User: Which surface does this 83-residue minibinder cover on methylenetetrahydrofolate reductase from an Acidobacteriota bacterium?

Target: MNRVVVHEPDQVRWLEETYEEFGIRYVVLVGGESSKVRYPGPTVFEAAEQVASRKLPISLGGISIPSRAHEADRIRRKNDAGVVFFTTQILFDSNDIVGLIQRLNGLEARIFLSFAPVSHPRDLEFLRWLGVDIPPDLDRFLLVGERAGESSPAAAETCLERSLDLAQRILMDVFDNLPPDPPPLGLNIEHINRRNFPAAVQMLERLGNLYANLVATRASLAGL

Starting binder: MRLFDDDDDDFFFVFLFFMPTPNGDSWLIVVYDKPRPRNSKSLKEIEEILEELSEIIKKILKKHGFDPSNLELFYFSKDYFER

A model of the two together, with the target as the first chain:
């Protein structure tokens, strides 16, 4: 579950009540849009401290933006405050996430590598609205000059295939460049809805099988 | 924004956490439904989606030698989290 904590003062009480009523044990804390703005509710750090002090049986997660300055230090500080897993913003580039994981050598918190299926220009518009950086070269790569025909099934199929190929490449690059004591990883597939469900199933099958194979292969080699 | 202004019946947040290790891995599937009037048809559709995703994940886990018994499934209503 994602919870924006900065807008309401009683957020930790809300988390406790939600756990007691529905058994929700995994919550991603979402901060404010700007560090320069004061908000009436707790920061992610303050919320994490309050959950820990109340000994709530809730596993706290945070959001990571691999391209953000000082991101490894921010992750480590949140982990020190009781955040035990992180979900990345949707990945479209290997360099930032590879570099981030290398700087997180020895981290015990889990890093979920996040992906979303892209089969239509509207999918990119949504991701931009969320704050994902989508440079013109990436936009052109995924959409392949099909903007005028964007509603055609063939254009959508080509777009999705490129989205899946890029995601596979990123997973491979991450596993090829792990530091000696990497954080534990995970796979996260986001932004699934009724319209894109068939595309999301294709992504789950492709990335899930690749991810499982990469993990199993790494474990086997370490056993030697 | 278009995905937030679209038909509320068409929008889910699903988080598929894949953590295969020999001893204590679990998948966490989190579904976050849009606010709407309660009806049994919509709840059935959500349950069918969760079952389909769960079966796909279990097949992947078995294929690669992982234990599918640790799969956890969650369902959440948006109305519930906006109190």
């Amino acid at each position: 579950m994602n919870r924006v904590v900065v807008h309401e003062p009683d957020q930790v009480r809300w988390l406790e009540e939600t756990y007691e009523e529905f058994g929700i044990r995994y919550v991603v804390l979402v901060g404010g849009e700007s560090s320069k703005v004061r908000y009436p509710g707790p920061t992610v750090f303050e919320a994490a401290e309050q959950v820990a002090s109340r000994k709530l049986p809730i596993s706290l997660g945070g959001i990571s933006i691999p391209s953000r300055a000082h991101e490894a230090d921010r992750i480590r500080r949140k982990n020190d405050a009781g955040v035990v897993f992180f979900t990345t913003q949707i990945l479209f580039d290997s360099n930032d996430i590879v570099g981030l994981i290398q700087r997180l050598n020895g981290l015990e918190a889990r890093i979920f590598l996040s992906f979303a299926p892209v089969s239509h220009p509207r999918d990119l518009e949504f991701l931009r609205w969320l704050g994902v950086d989508i440079p013109p070269d990436l936009d052109r790569f995924l959409l392949v000059g099909e903007r005028a025909g964007e509603s055609s099934p063939a254009a959508a199929e080509t777009c999705l295939e490129r989205s899946l190929d890029l995601a596979q490449r990123i997973l491979m690059d991450v596993f090829d460049n792990l530091p000696p004591d990497p954080p534990p990883l995970g796979l996260n597939i986001e932004h699934i809805n009724r319209r894109n469900f068939p595309a999301a199933v294709q992504m789950l099958e492709r990335l899930g099988n690749l991810y499982a194979n990469l993990v199993a292969t790494r474990a086997s080699l370490a056993g030697l | 924004m278009r995905l937030f202004d679209d038909d509320d019946d068409d929008f889910f947040f699903v988080f598929l956490f894949f953590m295969p290790t020999p001893n204590g891995d679990s998948w966490l599937i989190v579904v976050y439904d849009k606010p709407r009037p309660r009806n049994s048809k919509s709840l059935k559709e959500i349950e069918e989606i969760l079952e389909e995703l769960s079966e796909i994940i279990k097949k992947i886990l078995k294929k690669h030698g992982f234990d599918p018994s640790n799969l956890e499934l969650f369902y959440f209503s948006k109305d519930y989290f906006e109190r």

Model: It covers a largely hydrophobic patch of strands and helix. The binder's first strand pairs with the target's strand at L187, while its helix lies along the target's helix from F197 to N213. The structures and binding effects described here, however plausible, are computed rather than measured.

User: The first round combines R2Q, F13S and P20G. Binder loop residues R2 and F13 make little or no contact, while P20, in the first strand, rests on target V215. Does this variant hold on more tightly?

Model: Seemingly not; its predicted grip stays similar. The pose shifts, Q2 stays free, S13 brushes target I192 and G20 grazes target R110. The starting design remains the parent sequence, which changes only when a round improves on it.

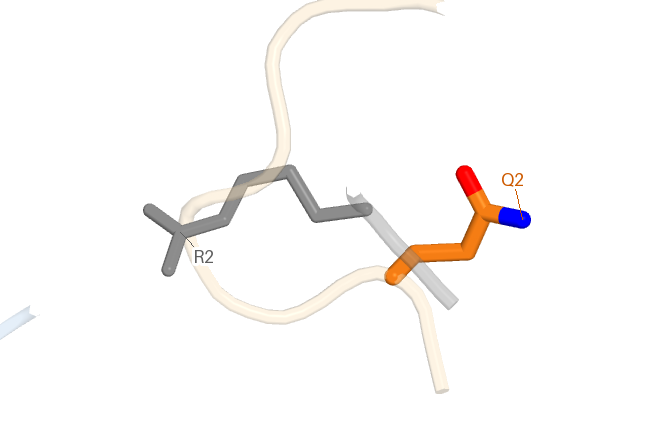
R2Q, with the old binder laid onto the new pose and no target residue near enough to draw; close-ups show old side chains gray, new ones orange and target residues blue. Here and below, any dashes link polar atoms that lie close in one sampled model; a bond that most other predictions lack is treated as absent in the text.

User: V30, in the binder's second strand, has no steady contact. Does V30F make a weaker binder?

Model: Not weaker, just equivalent in the predictions. The ring finds no lasting partner either, which probably explains the indifference.

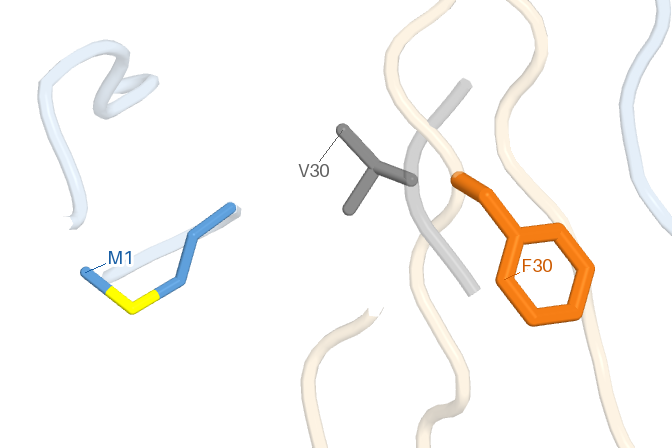
V30F beside target M1.

User: Does P20I, replacing the proline against target V215, confer improved recognition?

Model: Yes, predicted recognition improves. In a shifted pose, I20 packs against target Y211, A212 and V215, and its backbone hydrogen-bonds to Y211. Binder M19 also gains target P184, L185 and G186. Isoleucine offers a backbone NH that proline lacks and hydrophobic bulk that glycine lacks, a combination that likely suits this site. P20I joins the parent sequence.

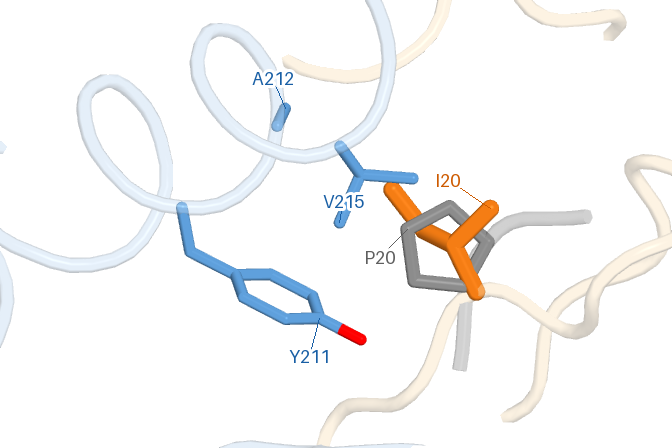
P20I with target Y211, A212 and V215.

User: H64, in the binder's helix, hydrogen-bonds to target N209 and touches A212 and N213. Is H64N harmful or helpful?

Model: Neither, the predictions suggest. N64 still touches target A212 and N213 and now bonds to the N213 backbone, so one polar link may stand in for another.

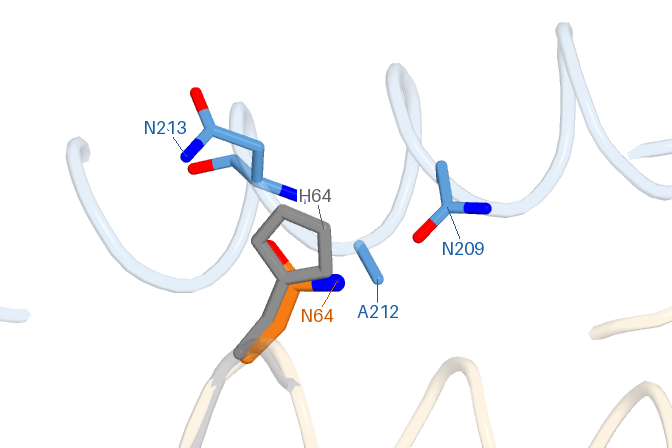
H64N with target N209, A212 and N213.

User: F17, in the binder's first strand, lies against target T87, F112 and N188. Does the F17W variant hold on more tightly?

Model: Seemingly not; the modelled grip is similar. Tryptophan additionally reaches target V28 and F85 and hydrogen-bonds to N188, yet these contacts bring no evident advantage.

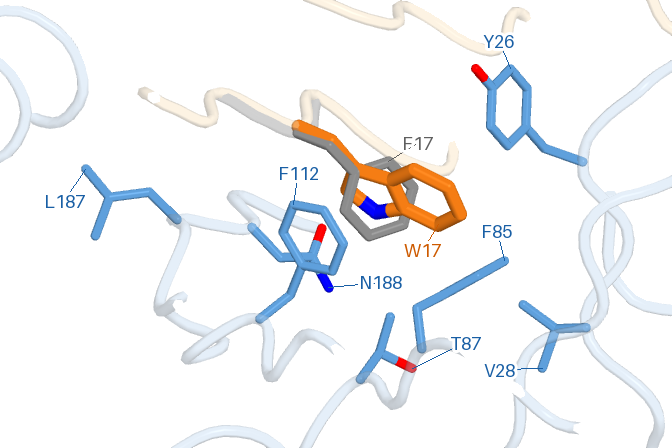
F17W with target residues including V28, F85, T87, F112 and N188.

User: Binder loop residue D9 is free, F18 pairs with target L187 and touches G208 and Y211, and W27, in the second strand, meets target R110 and F112. Might D9E, F18L and W27Y together weaken binding?

Model: They are predicted to leave it equivalent. E9 stays free and Y27 has no steady contact. L18 loses target G208 but keeps Y211 and the backbone bond to L187, perhaps the more important features.

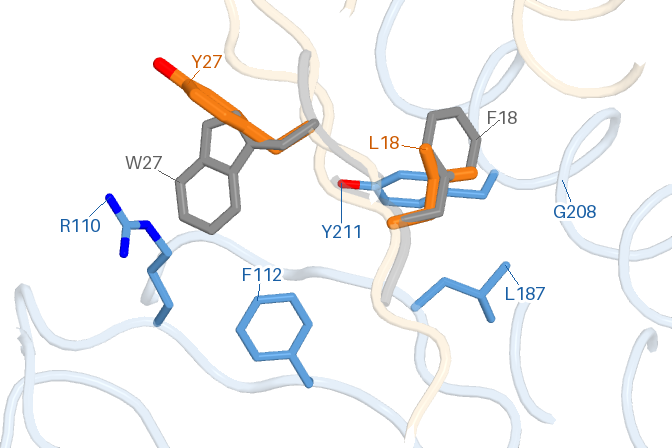
F18L and W27Y with target R110, F112, L187, G208 and Y211.

User: E82, in the binder's tail, has no stable partner. Does E82K improve recognition?

Model: No; computed recognition is unaffected. The pose moves and binder F81 leaves target W14, but K82 is also unpaired, so the reversed charge probably has little to act on.

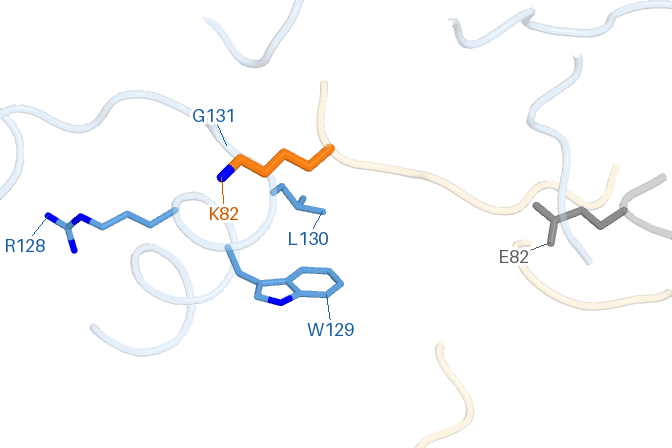
E82K, with the old binder laid onto the new pose, near target R128, W129, L130 and G131.

User: Is F18M, replacing the ring against target L187, G208 and Y211, harmful or helpful?

Model: Neither, as modelled. Like leucine, methionine retains the backbone bond and the packing with target L187 and Y211. A hydrophobic side chain seems sufficient here, aromatic or not.

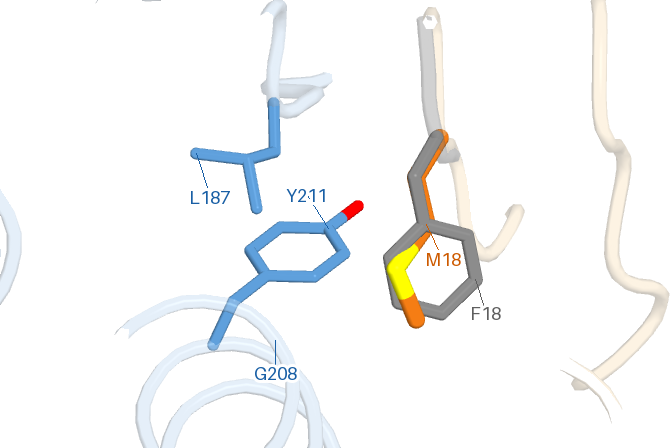
F18M with target L187, G208 and Y211.

User: I49, in the binder's helix, leans on target F197. Does I49V tighten the hold?

Model: Seemingly not; the expected hold stays similar. Valine still reaches that ring, so the missing carbon probably matters little.

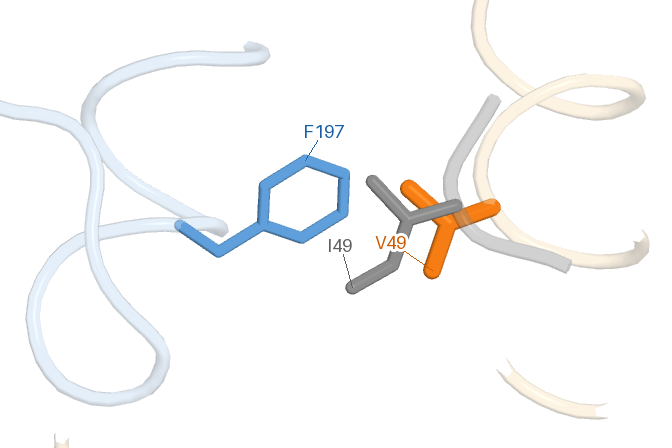
I49V beside target F197.

User: I was wondering whether W27P, removing the binder's ring from target R110 and F112, makes it a weaker binder.

Model: Not weaker, just equivalent by prediction. P27 has no steady contact, but the pose shifts and binder L28 and Y32 meet target Y26 and N2. As with tyrosine, the tryptophan's contacts appear dispensable.

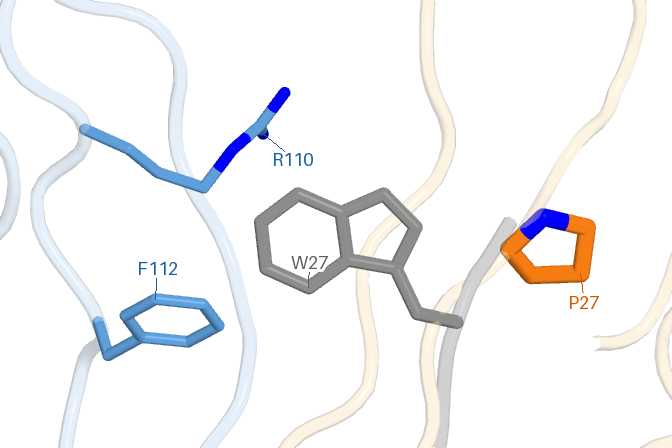
W27P with target R110 and F112.

User: Does H64P, replacing the histidine bonded to target N209, confer improved recognition?

Model: No, predicted recognition worsens, and the parent sequence stays. P64 loses the contacts with target N209, A212 and N213, and the pose shifts, although binder K63 gains a bond to N213. Unlike histidine or asparagine, proline cannot donate a hydrogen bond, and it may also distort the helix.

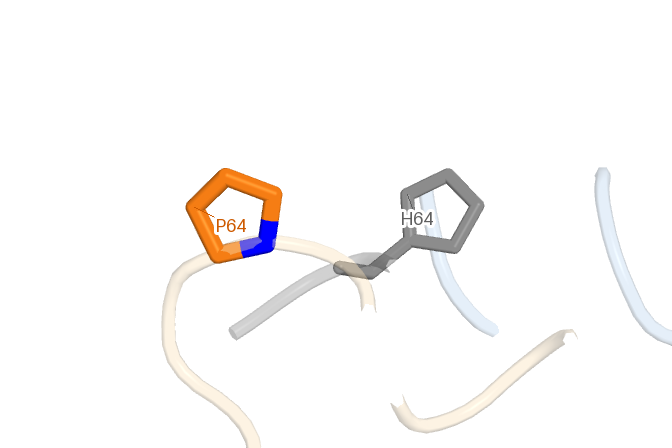
H64P, with the old binder laid onto the new pose and no target residue near enough to draw.

User: V31, in the binder's second strand, makes no lasting contact. Is V31T harmful or helpful?

Model: Apparently neither, in the computed complex. Threonine is similar in shape and only skims target M1, so its hydroxyl likely changes little.

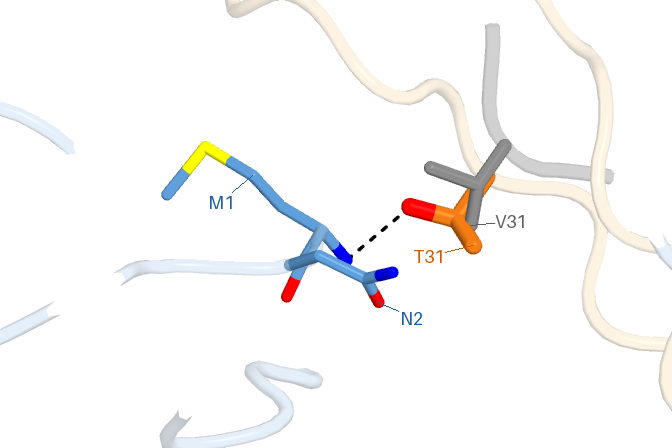
V31T near target M1 and N2.

User: Take F17S, Y80N and F81Y together. Binder F17 touches target T87, F112 and N188; in the tail, Y80 touches target F22, and F81 covers M1, W14, T18 and I24. Is the grip tighter?

Model: Seemingly not; it is predicted to stay similar. S17 touches target F112 and hydrogen-bonds to N188, N80 meets I24, and Y81 only brushes N2 and W14. Large rings at 17 and 80 seem optional, though opposing effects could cancel.

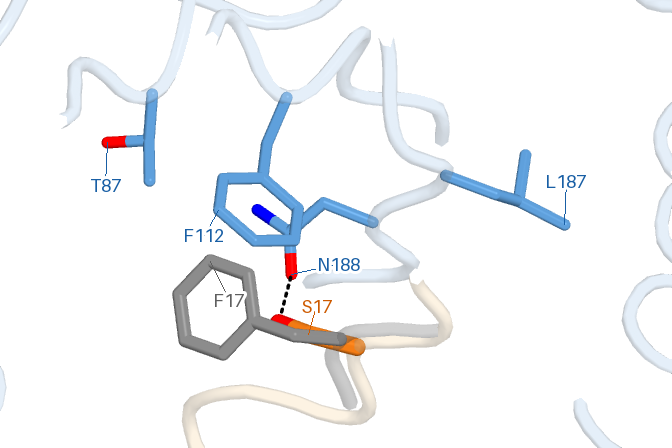
F17S with target T87, F112, L187 and N188.

User: In the binder's helix, E45 forms a salt bridge with target R194 and E52 touches F197, while F81 covers the patch around target W14. Do E45K, E52D and F81W weaken binding?

Model: No, predicted binding is equivalent. K45 and D52 lose their partners, and W81 keeps only target M1. This suggests the salt bridge is not essential.

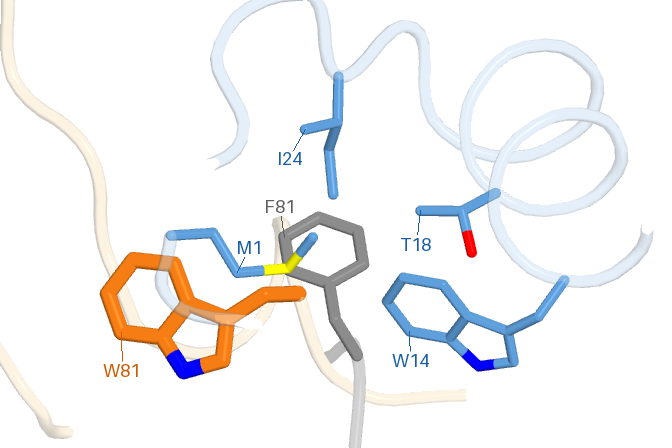
F81W with target M1, W14, T18 and I24.

User: Binder loop residue F12 touches target N193, strand residue F15 rests on target E190, and terminal R83 is free. Do F12L, F15A and R83L improve recognition?

Model: No; modelled recognition is unaffected. The pose shifts, L12 grazes target I192, A15 skims N188, I189 and E190, and L83 stays free. The rings may have contributed little against those polar partners.

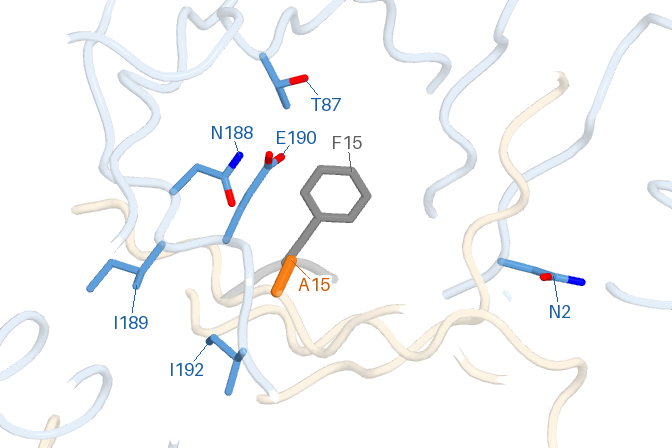
F15A with target residues including N188, I189, E190 and I192.

User: Are F17S, P22E and H64N together harmful or helpful? Binder F17 lies against target T87, F112 and N188, loop residue P22 is free, and H64 bonds to target N209.

Model: Helpful, according to the predictions, and all three enter the parent sequence. S17 hydrogen-bonds to target N188, N64 bonds to both N209 and N213, and E22 has no steady partner. Binder I60 gains target E205, while M19 loses P184 through G186. Well-matched polar side chains may help, but no single substitution earns the credit: H64N alone made no clear difference, nor did F17S in other company.

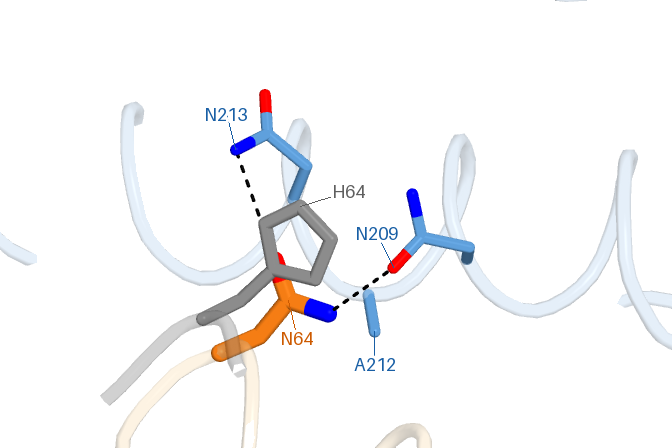
H64N with target N209, A212 and N213.

User: Binder F13, just before the first strand, now packs against target I192 and F197 and has a backbone bond to I192. Does the F13P variant hold on more tightly?

Model: Seemingly yes, by prediction, and it becomes the parent sequence. P13 only brushes target I192 and N193, while binder F12 takes up contact with F197. Proline may stiffen the loop in a useful shape, but the contacts alone do not explain the gain.

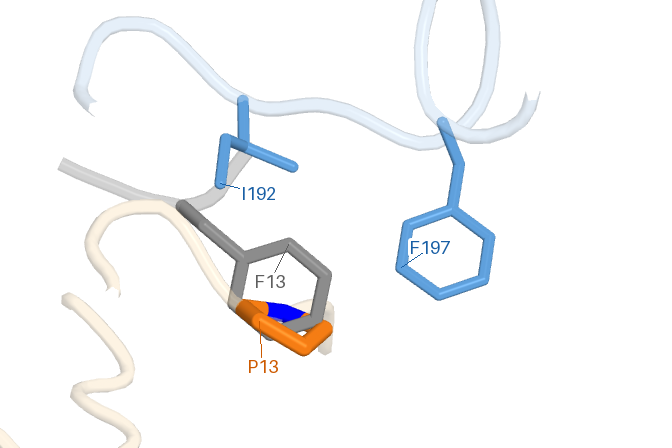
F13P with target I192 and F197.

User: L53, in the binder's helix, sits against target F197. Does L53F make a weaker binder?

Model: Yes, it is predicted to be far weaker, and it is not kept. F53 still touches target F197, but the pose shifts, binder F12 loses target N193 and F197, and the backbone bond to target H191 passes from binder V14 to L16. The larger ring probably crowds the site and disturbs the strand pairing.

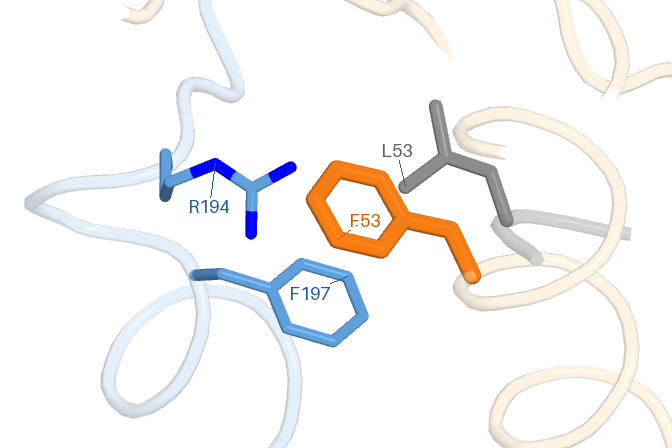
L53F, with the old binder laid onto the new pose, near target R194 and F197.

User: Which design comes out best overall?

Model: The one carrying F13P, F17S, P20I, P22E and H64N. Its predicted binding is far better than the starting design's, and its interface is modelled with confidence.

Final binder: MRLFDDDDDDFFPVFLSFMITENGDSWLIVVYDKPRPRNSKSLKEIEEILEELSEIIKKILKKNGFDPSNLELFYFSKDYFER

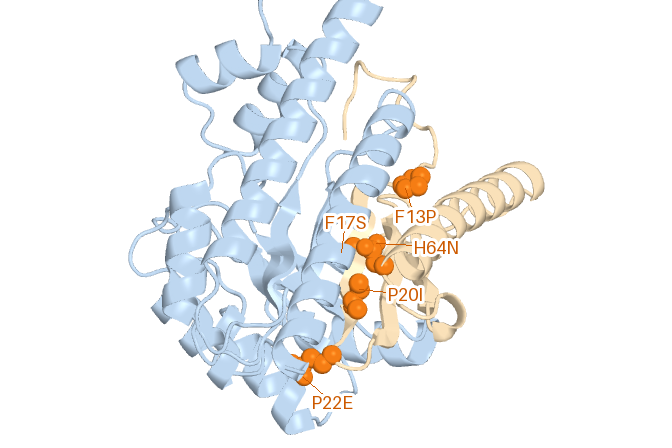
The final complex, with the target pale blue, the binder pale orange and side chains that differ from the start as orange spheres.

User: What does this target want from a binder?

Model: The predictions favor a strand that pairs through binder V14, L16 and F18 with the target's backbone between L187 and I192. Position 18 accepts several hydrophobic side chains, and position 20 does best with isoleucine against target Y211, A212 and V215. Small, polar serine suffices at 17, bonding to target N188, and proline is favored at 13 in the preceding loop.

Along the binder's helix, the predictions favor leucine at 53 against target F197 and a hydrogen-bonding residue at 64 facing target N209 and N213. Binder I56, I57, I60 and F66 supply hydrophobic packing from target L204 to A216, though no round tests them. The tail and the second-strand positions tried appear tolerant. The substitutions to avoid, on these predictions, are proline at 64 and, above all, bulky phenylalanine at 53.